Interviewer: The target is an HMA domain-containing protein from Actinomycetota: MADLVTTRFTTTGMHCGSCSMLIQMSLEDIEGVESVLADNATGLTEVVYDPDLTNPGAIVHEIVKVGYGAEVAD

The starting nanobody, numbered sequentially along its chain, is: QVQLQESGGGLVQAGGSLRLSCAAAGRTSDNDATGWFRQAPGKEREFVGTMNFRNGSTYYADSVKGRFIISRDNAKNTVYLQMNSLKPEDTAVYYCAAWVYDSAARSYYQYWGQGTQVTVSS

A model of the two together, with the target as the first chain:
């Protein structure tokens, strides 16, 4: 059983529900991503994933690719 | 523990070039990716570009695409940001970040450098 990692990202530019839905759908397509919760009210996106298949840099890249800013939140 | 040190910032005329360095020290063997970010006064920190070390791919923000190039020297644990055709809008403090996997904790840690100032005069 693979052990999953949860990482939270601060996402900038995510000001509406359709913005968060686009981010969520895009990240859910990444191999190794188990679940995504993008919350436009807080600007946080929580991703649960397999660290053998993906990593925070790849996730940040996908968020930026769809037009938003991202960095790992504390 | 990973420590990051940026260098190479300074004052440059518009149209000029600078190369920033991000040297990593400490336990760097599980560093899976490095990203560059910048923050101008009064603005939120923004993504500049990243290199994924697992496959070597690079990605850039649209505002810098075609002008900035990320490269890596694996032997020195150093990532570079070559900034060409600089504009006054590129003026910011530039930070590097590393995403390092900790297998004992099964978590990624994000480490930041202290930043290096880049000022582009018109």

Designer: All structures and binding effects here are computed estimates awaiting experimental confirmation.

Interviewer: What does N52Y do in the binder's CDR2?

Designer: Predicted binding is improved, and this variant becomes the incumbent. The asparagine only grazes target N55 and A58. Tyrosine rests against N55 and hydrogen-bonds to the backbone of target P51, so its reach probably helps. Binder E44 and Y60 also gain hydrogen bonds, to target T12 and H61.

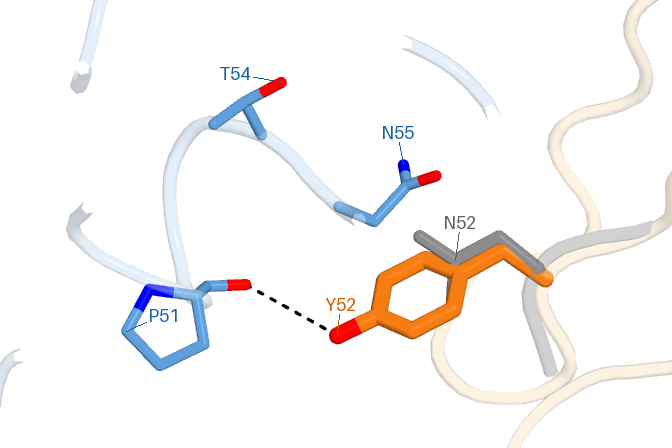
N52Y beside target P51, T54 and N55, with the old side chain overlaid in gray, the new one orange and target residues blue. In every panel, a dashed line is a polar contact in that particular model; the discussion ignores those that don't recur across predictions.

Interviewer: How about Y59I+W99I+Y108M?

Designer: Predicted binding is greatly reduced, with no reliable placement on the target. In the incumbent, Y59 covers target G57, A58 and H61, while W99 and Y108 meet around target P56. Smaller, nonaromatic side chains may cover that helix poorly, though their individual effects cannot be separated.

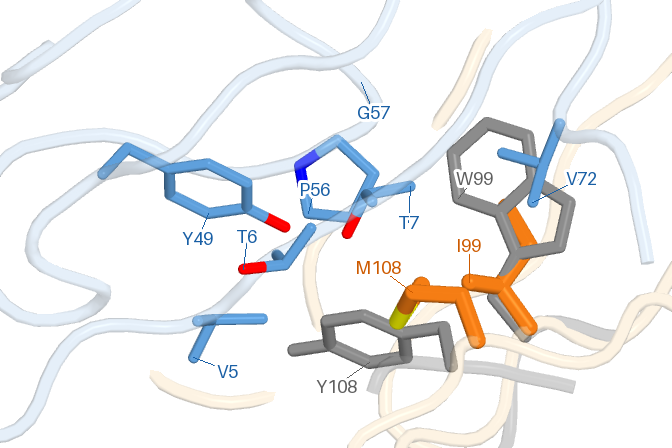
Y108M and W99I overlaid on the incumbent's pose, near target V5, P56 and V72.

Interviewer: And Y52F+Y59N+W99Q?

Designer: This sharply reduces predicted binding and leaves the pose uncertain. Phenylalanine lacks the hydroxyl for bonding to target P51, and the two amides replace broad rings. Glutamine plausibly suits the nonpolar patch of target P56, V60 and V72 poorly.

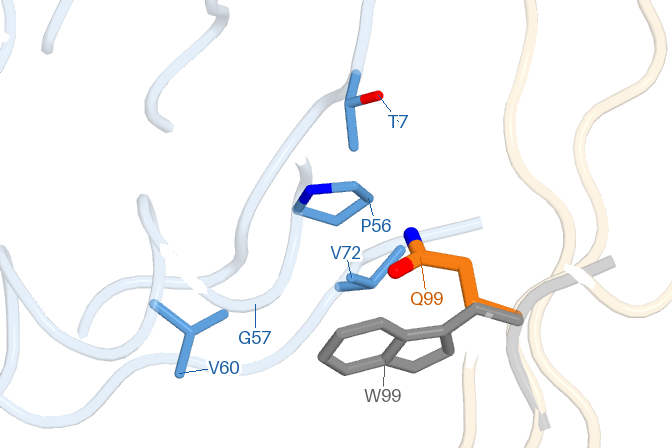
W99Q overlaid on the incumbent's pose, near target P56, V60 and V72.

Interviewer: What happens with Y52Q+Q110I?

Designer: Predicted binding is much reduced, and no dependable pose emerges. Binder Q110 hydrogen-bonds to the backbone of target V72, which an isoleucine side chain cannot do. That may matter, but the ring at binder position 52 disappears too.

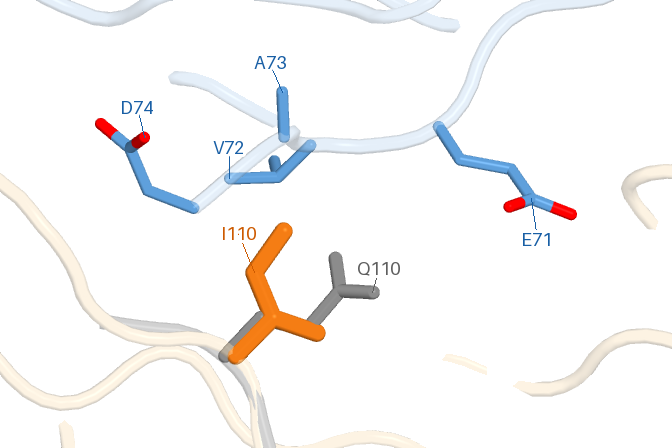
Q110I overlaid on the incumbent's pose, beside target E71 and V72.

Interviewer: What about T50N+Y52F+W99R?

Designer: Again predicted binding is greatly reduced, and the new contacts are unresolved. Binder T50 sits against target G57, perhaps with little room to grow. Arginine would bring charge to the nonpolar patch under binder W99, and the Y52 hydroxyl is also lost.

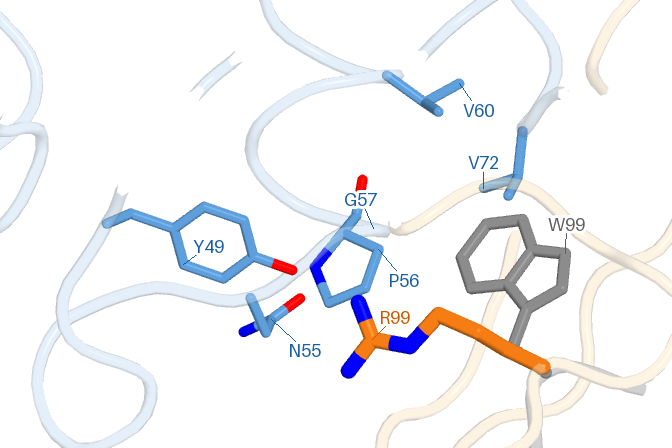
W99R overlaid on the incumbent's pose, near target P56, V60 and V72.

Interviewer: How does Y108W fare alone?

Designer: It reduces predicted binding. The CDR3 tyrosine lies against target V5 and P56. Tryptophan may be too bulky there, although the variant's pose is too uncertain to show it.

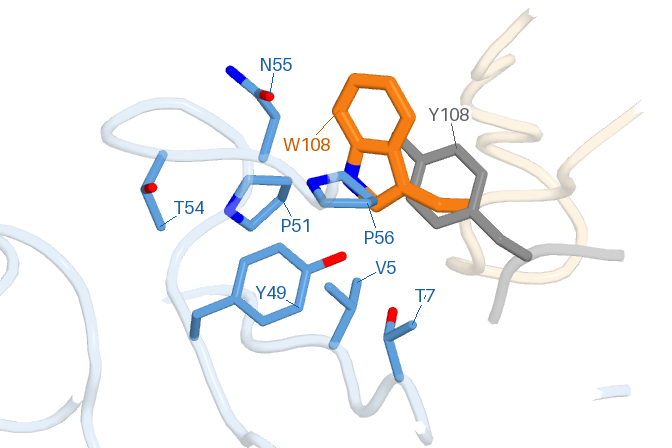
Y108W among target V5, Y49, P51 and P56.

Interviewer: And Y52H+R54H+Y109L?

Designer: Predicted binding is strongly reduced, without a trustworthy pose. In the incumbent, R54 only brushes target P51 and Y109 has no lasting target contact. Histidine may fall short of the backbone that binder Y52 reaches, but any of these substitutions could contribute.

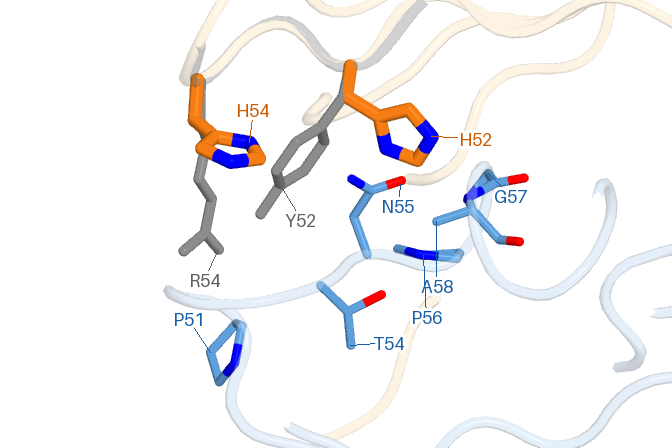
Y52H and R54H overlaid on the incumbent's pose, near target P51 and N55.

Interviewer: What does Y101M do in CDR3?

Designer: It improves predicted binding and is carried forward with Y52. Both side chains touch target V5. Flexible methionine may fit that nonpolar spot more easily, but the contacts offer no clear explanation.

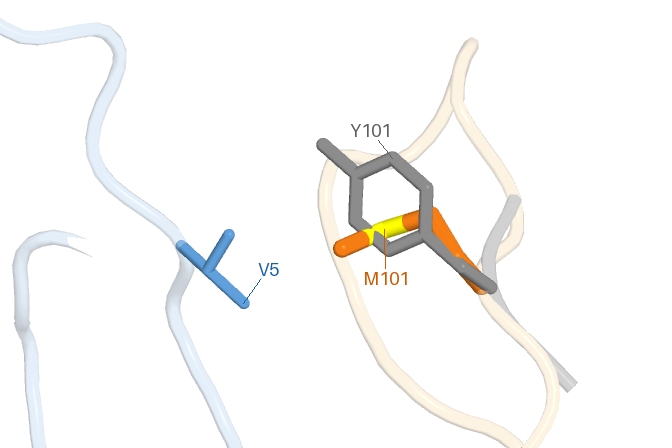
Y101M beside target V5.

Interviewer: How about Y52Q by itself?

Designer: Predicted binding is reduced. Glutamine stays against target N55 and hydrogen-bonds to it, but gives up the bond to target P51. Binder F37 also loses contact with target E71. The new bond apparently does not compensate.

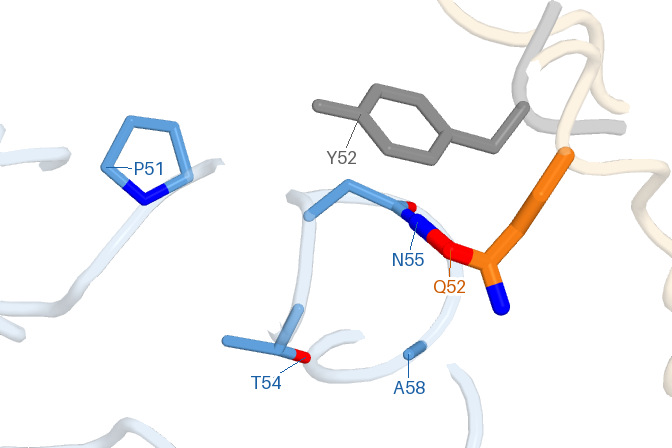
Y52Q near target P51, N55 and A58.

Interviewer: And the reversion Y52N?

Designer: That reduces predicted binding too. Asparagine merely skims target N55 and misses P51, while binder Y60 and R106 lose hydrogen bonds. In this background, tyrosine seems to support contacts beyond its own.

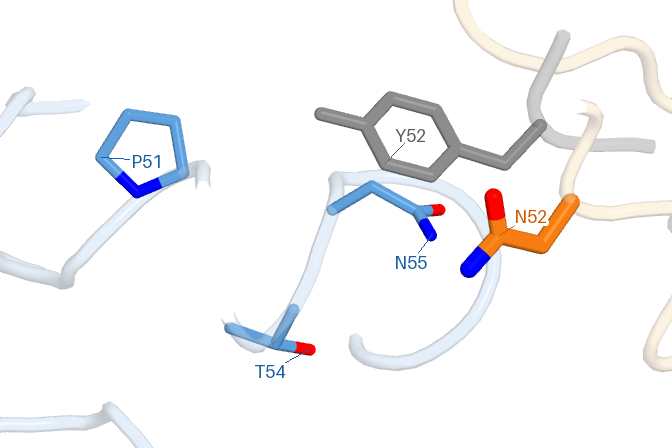
Y52N near target P51, T54 and N55.

Interviewer: What comes of S57T+W99Y?

Designer: Predicted binding is improved, so both join the incumbent. Neither residue at binder position 57 steadily touches the target. Y99 keeps target P56 and V72 but releases G57, which binder Y59 picks up. Binder R54 and Y59 gain hydrogen bonds to target P51 and N55. CDR2 may sit better, though neither substitution can take sole credit.

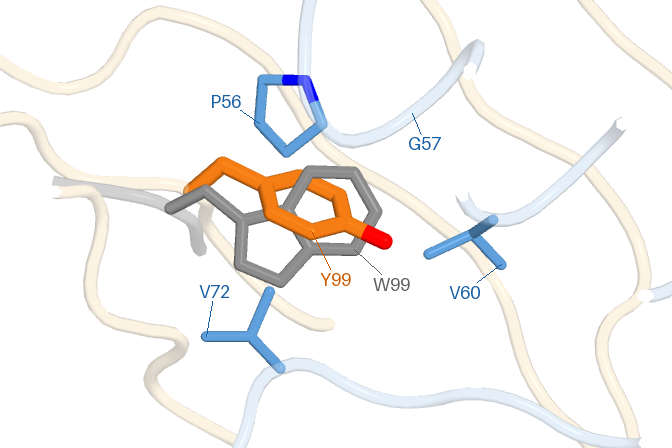
W99Y among target P56, G57, V60 and V72.

Interviewer: What about Y52N+Y99W+M101L?

Designer: Together they improve predicted binding and give a new incumbent. Asparagine loses the bond to target P51, tryptophan regains target G57, and leucine contacts P51 where methionine contacted target V5. Binder Y108 also settles against P51. Nonpolar coverage of that proline may make the tyrosine's bond dispensable, but leucine is not tested alone.

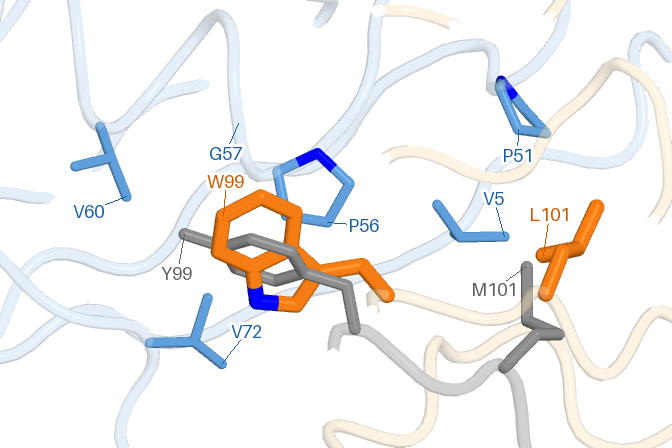
Y99W and M101L near target V5, P51, P56 and V72.

Interviewer: How does N52Q fare from there?

Designer: Predicted binding is reduced. The longer amide turns a glancing contact with target N55 into a hydrogen bond. However, binder R54 trades its salt bridge with target D52 for other contacts there, and binder W99 leaves target V72. Those losses may outweigh the gains.

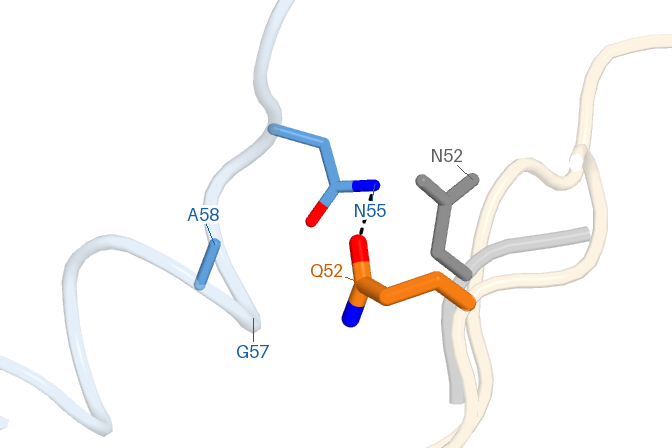
N52Q near target N55, G57 and A58.

Interviewer: And N52V?

Designer: Valine reduces predicted binding. It sits more fully against target N55 than asparagine does, and binder R54 gains a bond to the backbone of target D52, so the contacts do not explain the result.

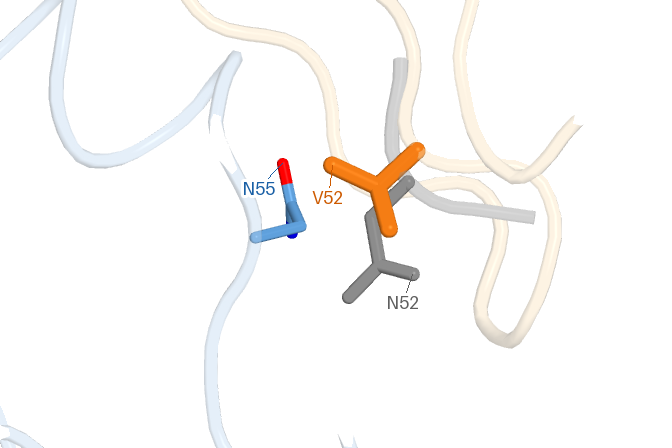
N52V beside target N55.

Interviewer: What happens with N52S+Q110M?

Designer: The pair reduces predicted binding. Serine gains a hydrogen bond to target N55, while methionine still touches target V72 but loses glutamine's bond to its backbone. Binder F37 also parts from target E71. The lost bond is a plausible cause, though not an isolated one.

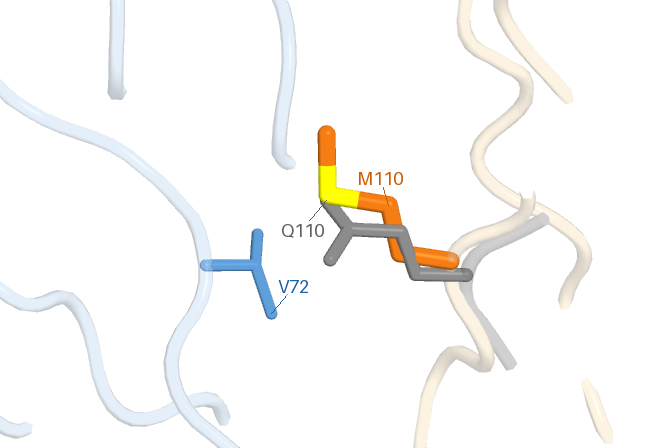
Q110M beside target V72.

Interviewer: How about N52H+Y59R+R106N?

Designer: Predicted binding is greatly reduced, and the binder cannot be placed reliably. The substitutions enlarge a residue beside target N55, remove the ring lying on target A58 and H61, and take away the charge paired with target D3. Each could be costly.

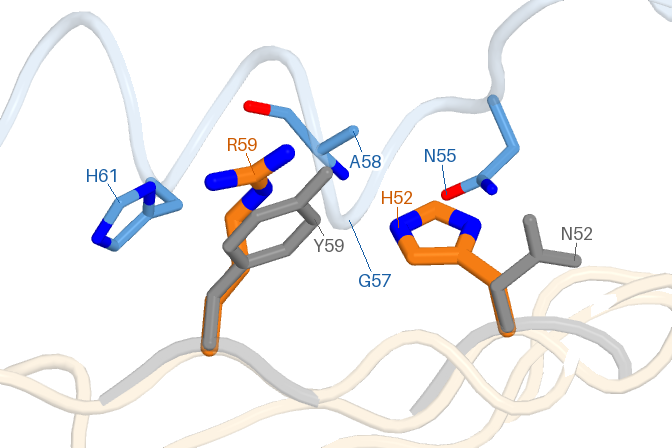
Y59R and N52H overlaid on the incumbent's pose, near target N55, A58 and H61.

Interviewer: What does Y108L do?

Designer: This one substitution sharply reduces predicted binding, leaving no credible pose. The tyrosine spans target V5, Y49, P51 and P56, which leucine is probably too small to cover. Since tryptophan also fares worse, shape seems to matter beyond hydrophobicity.

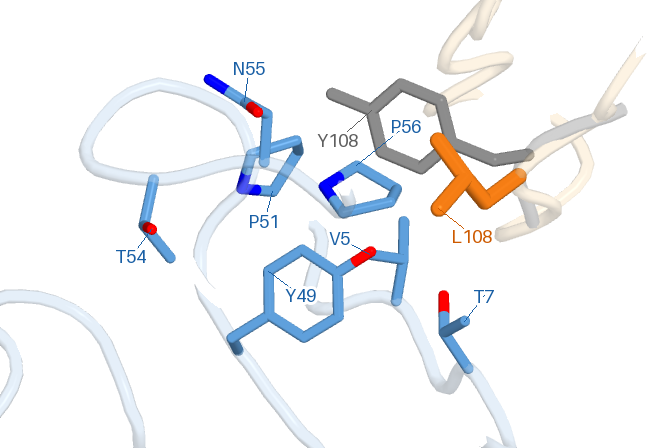
Y108L overlaid on the incumbent's pose, among target V5, Y49, P51 and P56.

Interviewer: And N31I+W99Y?

Designer: Predicted binding is much reduced. Binder position 31, in CDR1, makes no stable target contact before or after. Y99 gives up target G57, and binder Y108 loses target P51, modest changes for so large a drop. W99Y belongs to an earlier improvement, so either N31I or the different background may be responsible.

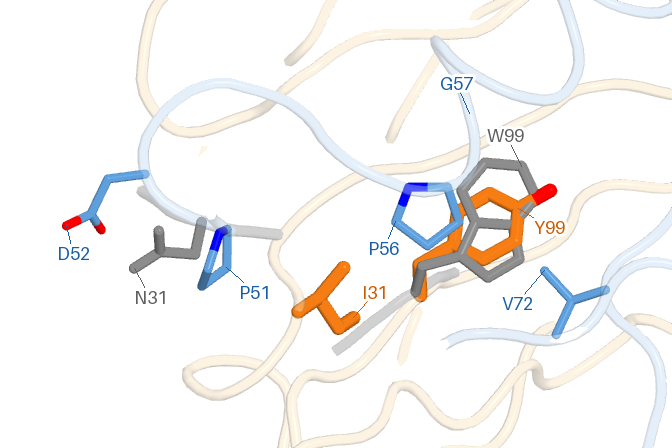
W99Y and N31I with target P51, D52, P56, G57 and V72.

Interviewer: What about T50E+R54H?

Designer: Predicted binding is strongly reduced, and the pose is unresolved. Glutamate would put a longer, charged side chain where threonine meets target G57. Histidine, being mostly neutral, is unlikely to keep arginine's salt bridge with target D52.

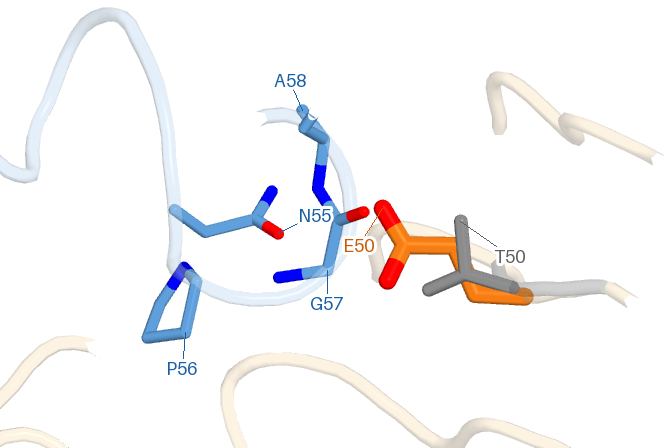
T50E overlaid on the incumbent's pose, near target N55, P56, G57 and A58.

Interviewer: Which design is best overall?

Designer: The incumbent formed by Y52N+Y99W+M101L, whose predicted binding is greatly improved over the start. With positions 52 and 99 restored, its net change is just S57T+Y101L: QVQLQESGGGLVQAGGSLRLSCAAAGRTSDNDATGWFRQAPGKEREFVGTMNFRNGTTYYADSVKGRFIISRDNAKNTVYLQMNSLKPEDTAVYYCAAWVLDSAARSYYQYWGQGTQVTVSS

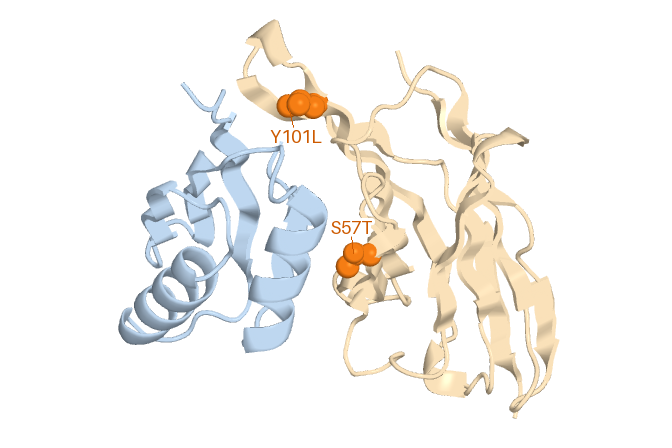
The final complex, with the target pale blue, the binder pale orange and the S57T and Y101L side chains as orange spheres.

Interviewer: What does this target want from a binder?

Designer: The predictions favor aromatic coverage of the target helix beginning at P56 and the surface beside it. That means tyrosine at binder position 108, the clearest preference, along with tyrosine at 59 and tryptophan at 99, where tyrosine works in one background. Binder position 101 favors a nonaromatic, hydrophobic side chain near target V5 or P51.

Around that center, the favored design pairs binder R54, R106 and R45 with target D52, D3 and E71, bonds binder Q110 to the backbone of target V72, and keeps small binder T50 against target G57. Framework residues F37, F47 and W112 add packing, though they are never varied. Binder position 52 depends on context, favoring tyrosine earlier and asparagine in the final setting.

The predictions argue against replacing the central rings with aliphatic or polar side chains, enlarging binder Y108, or gaining a hydrogen bond to target N55 at the expense of established contacts.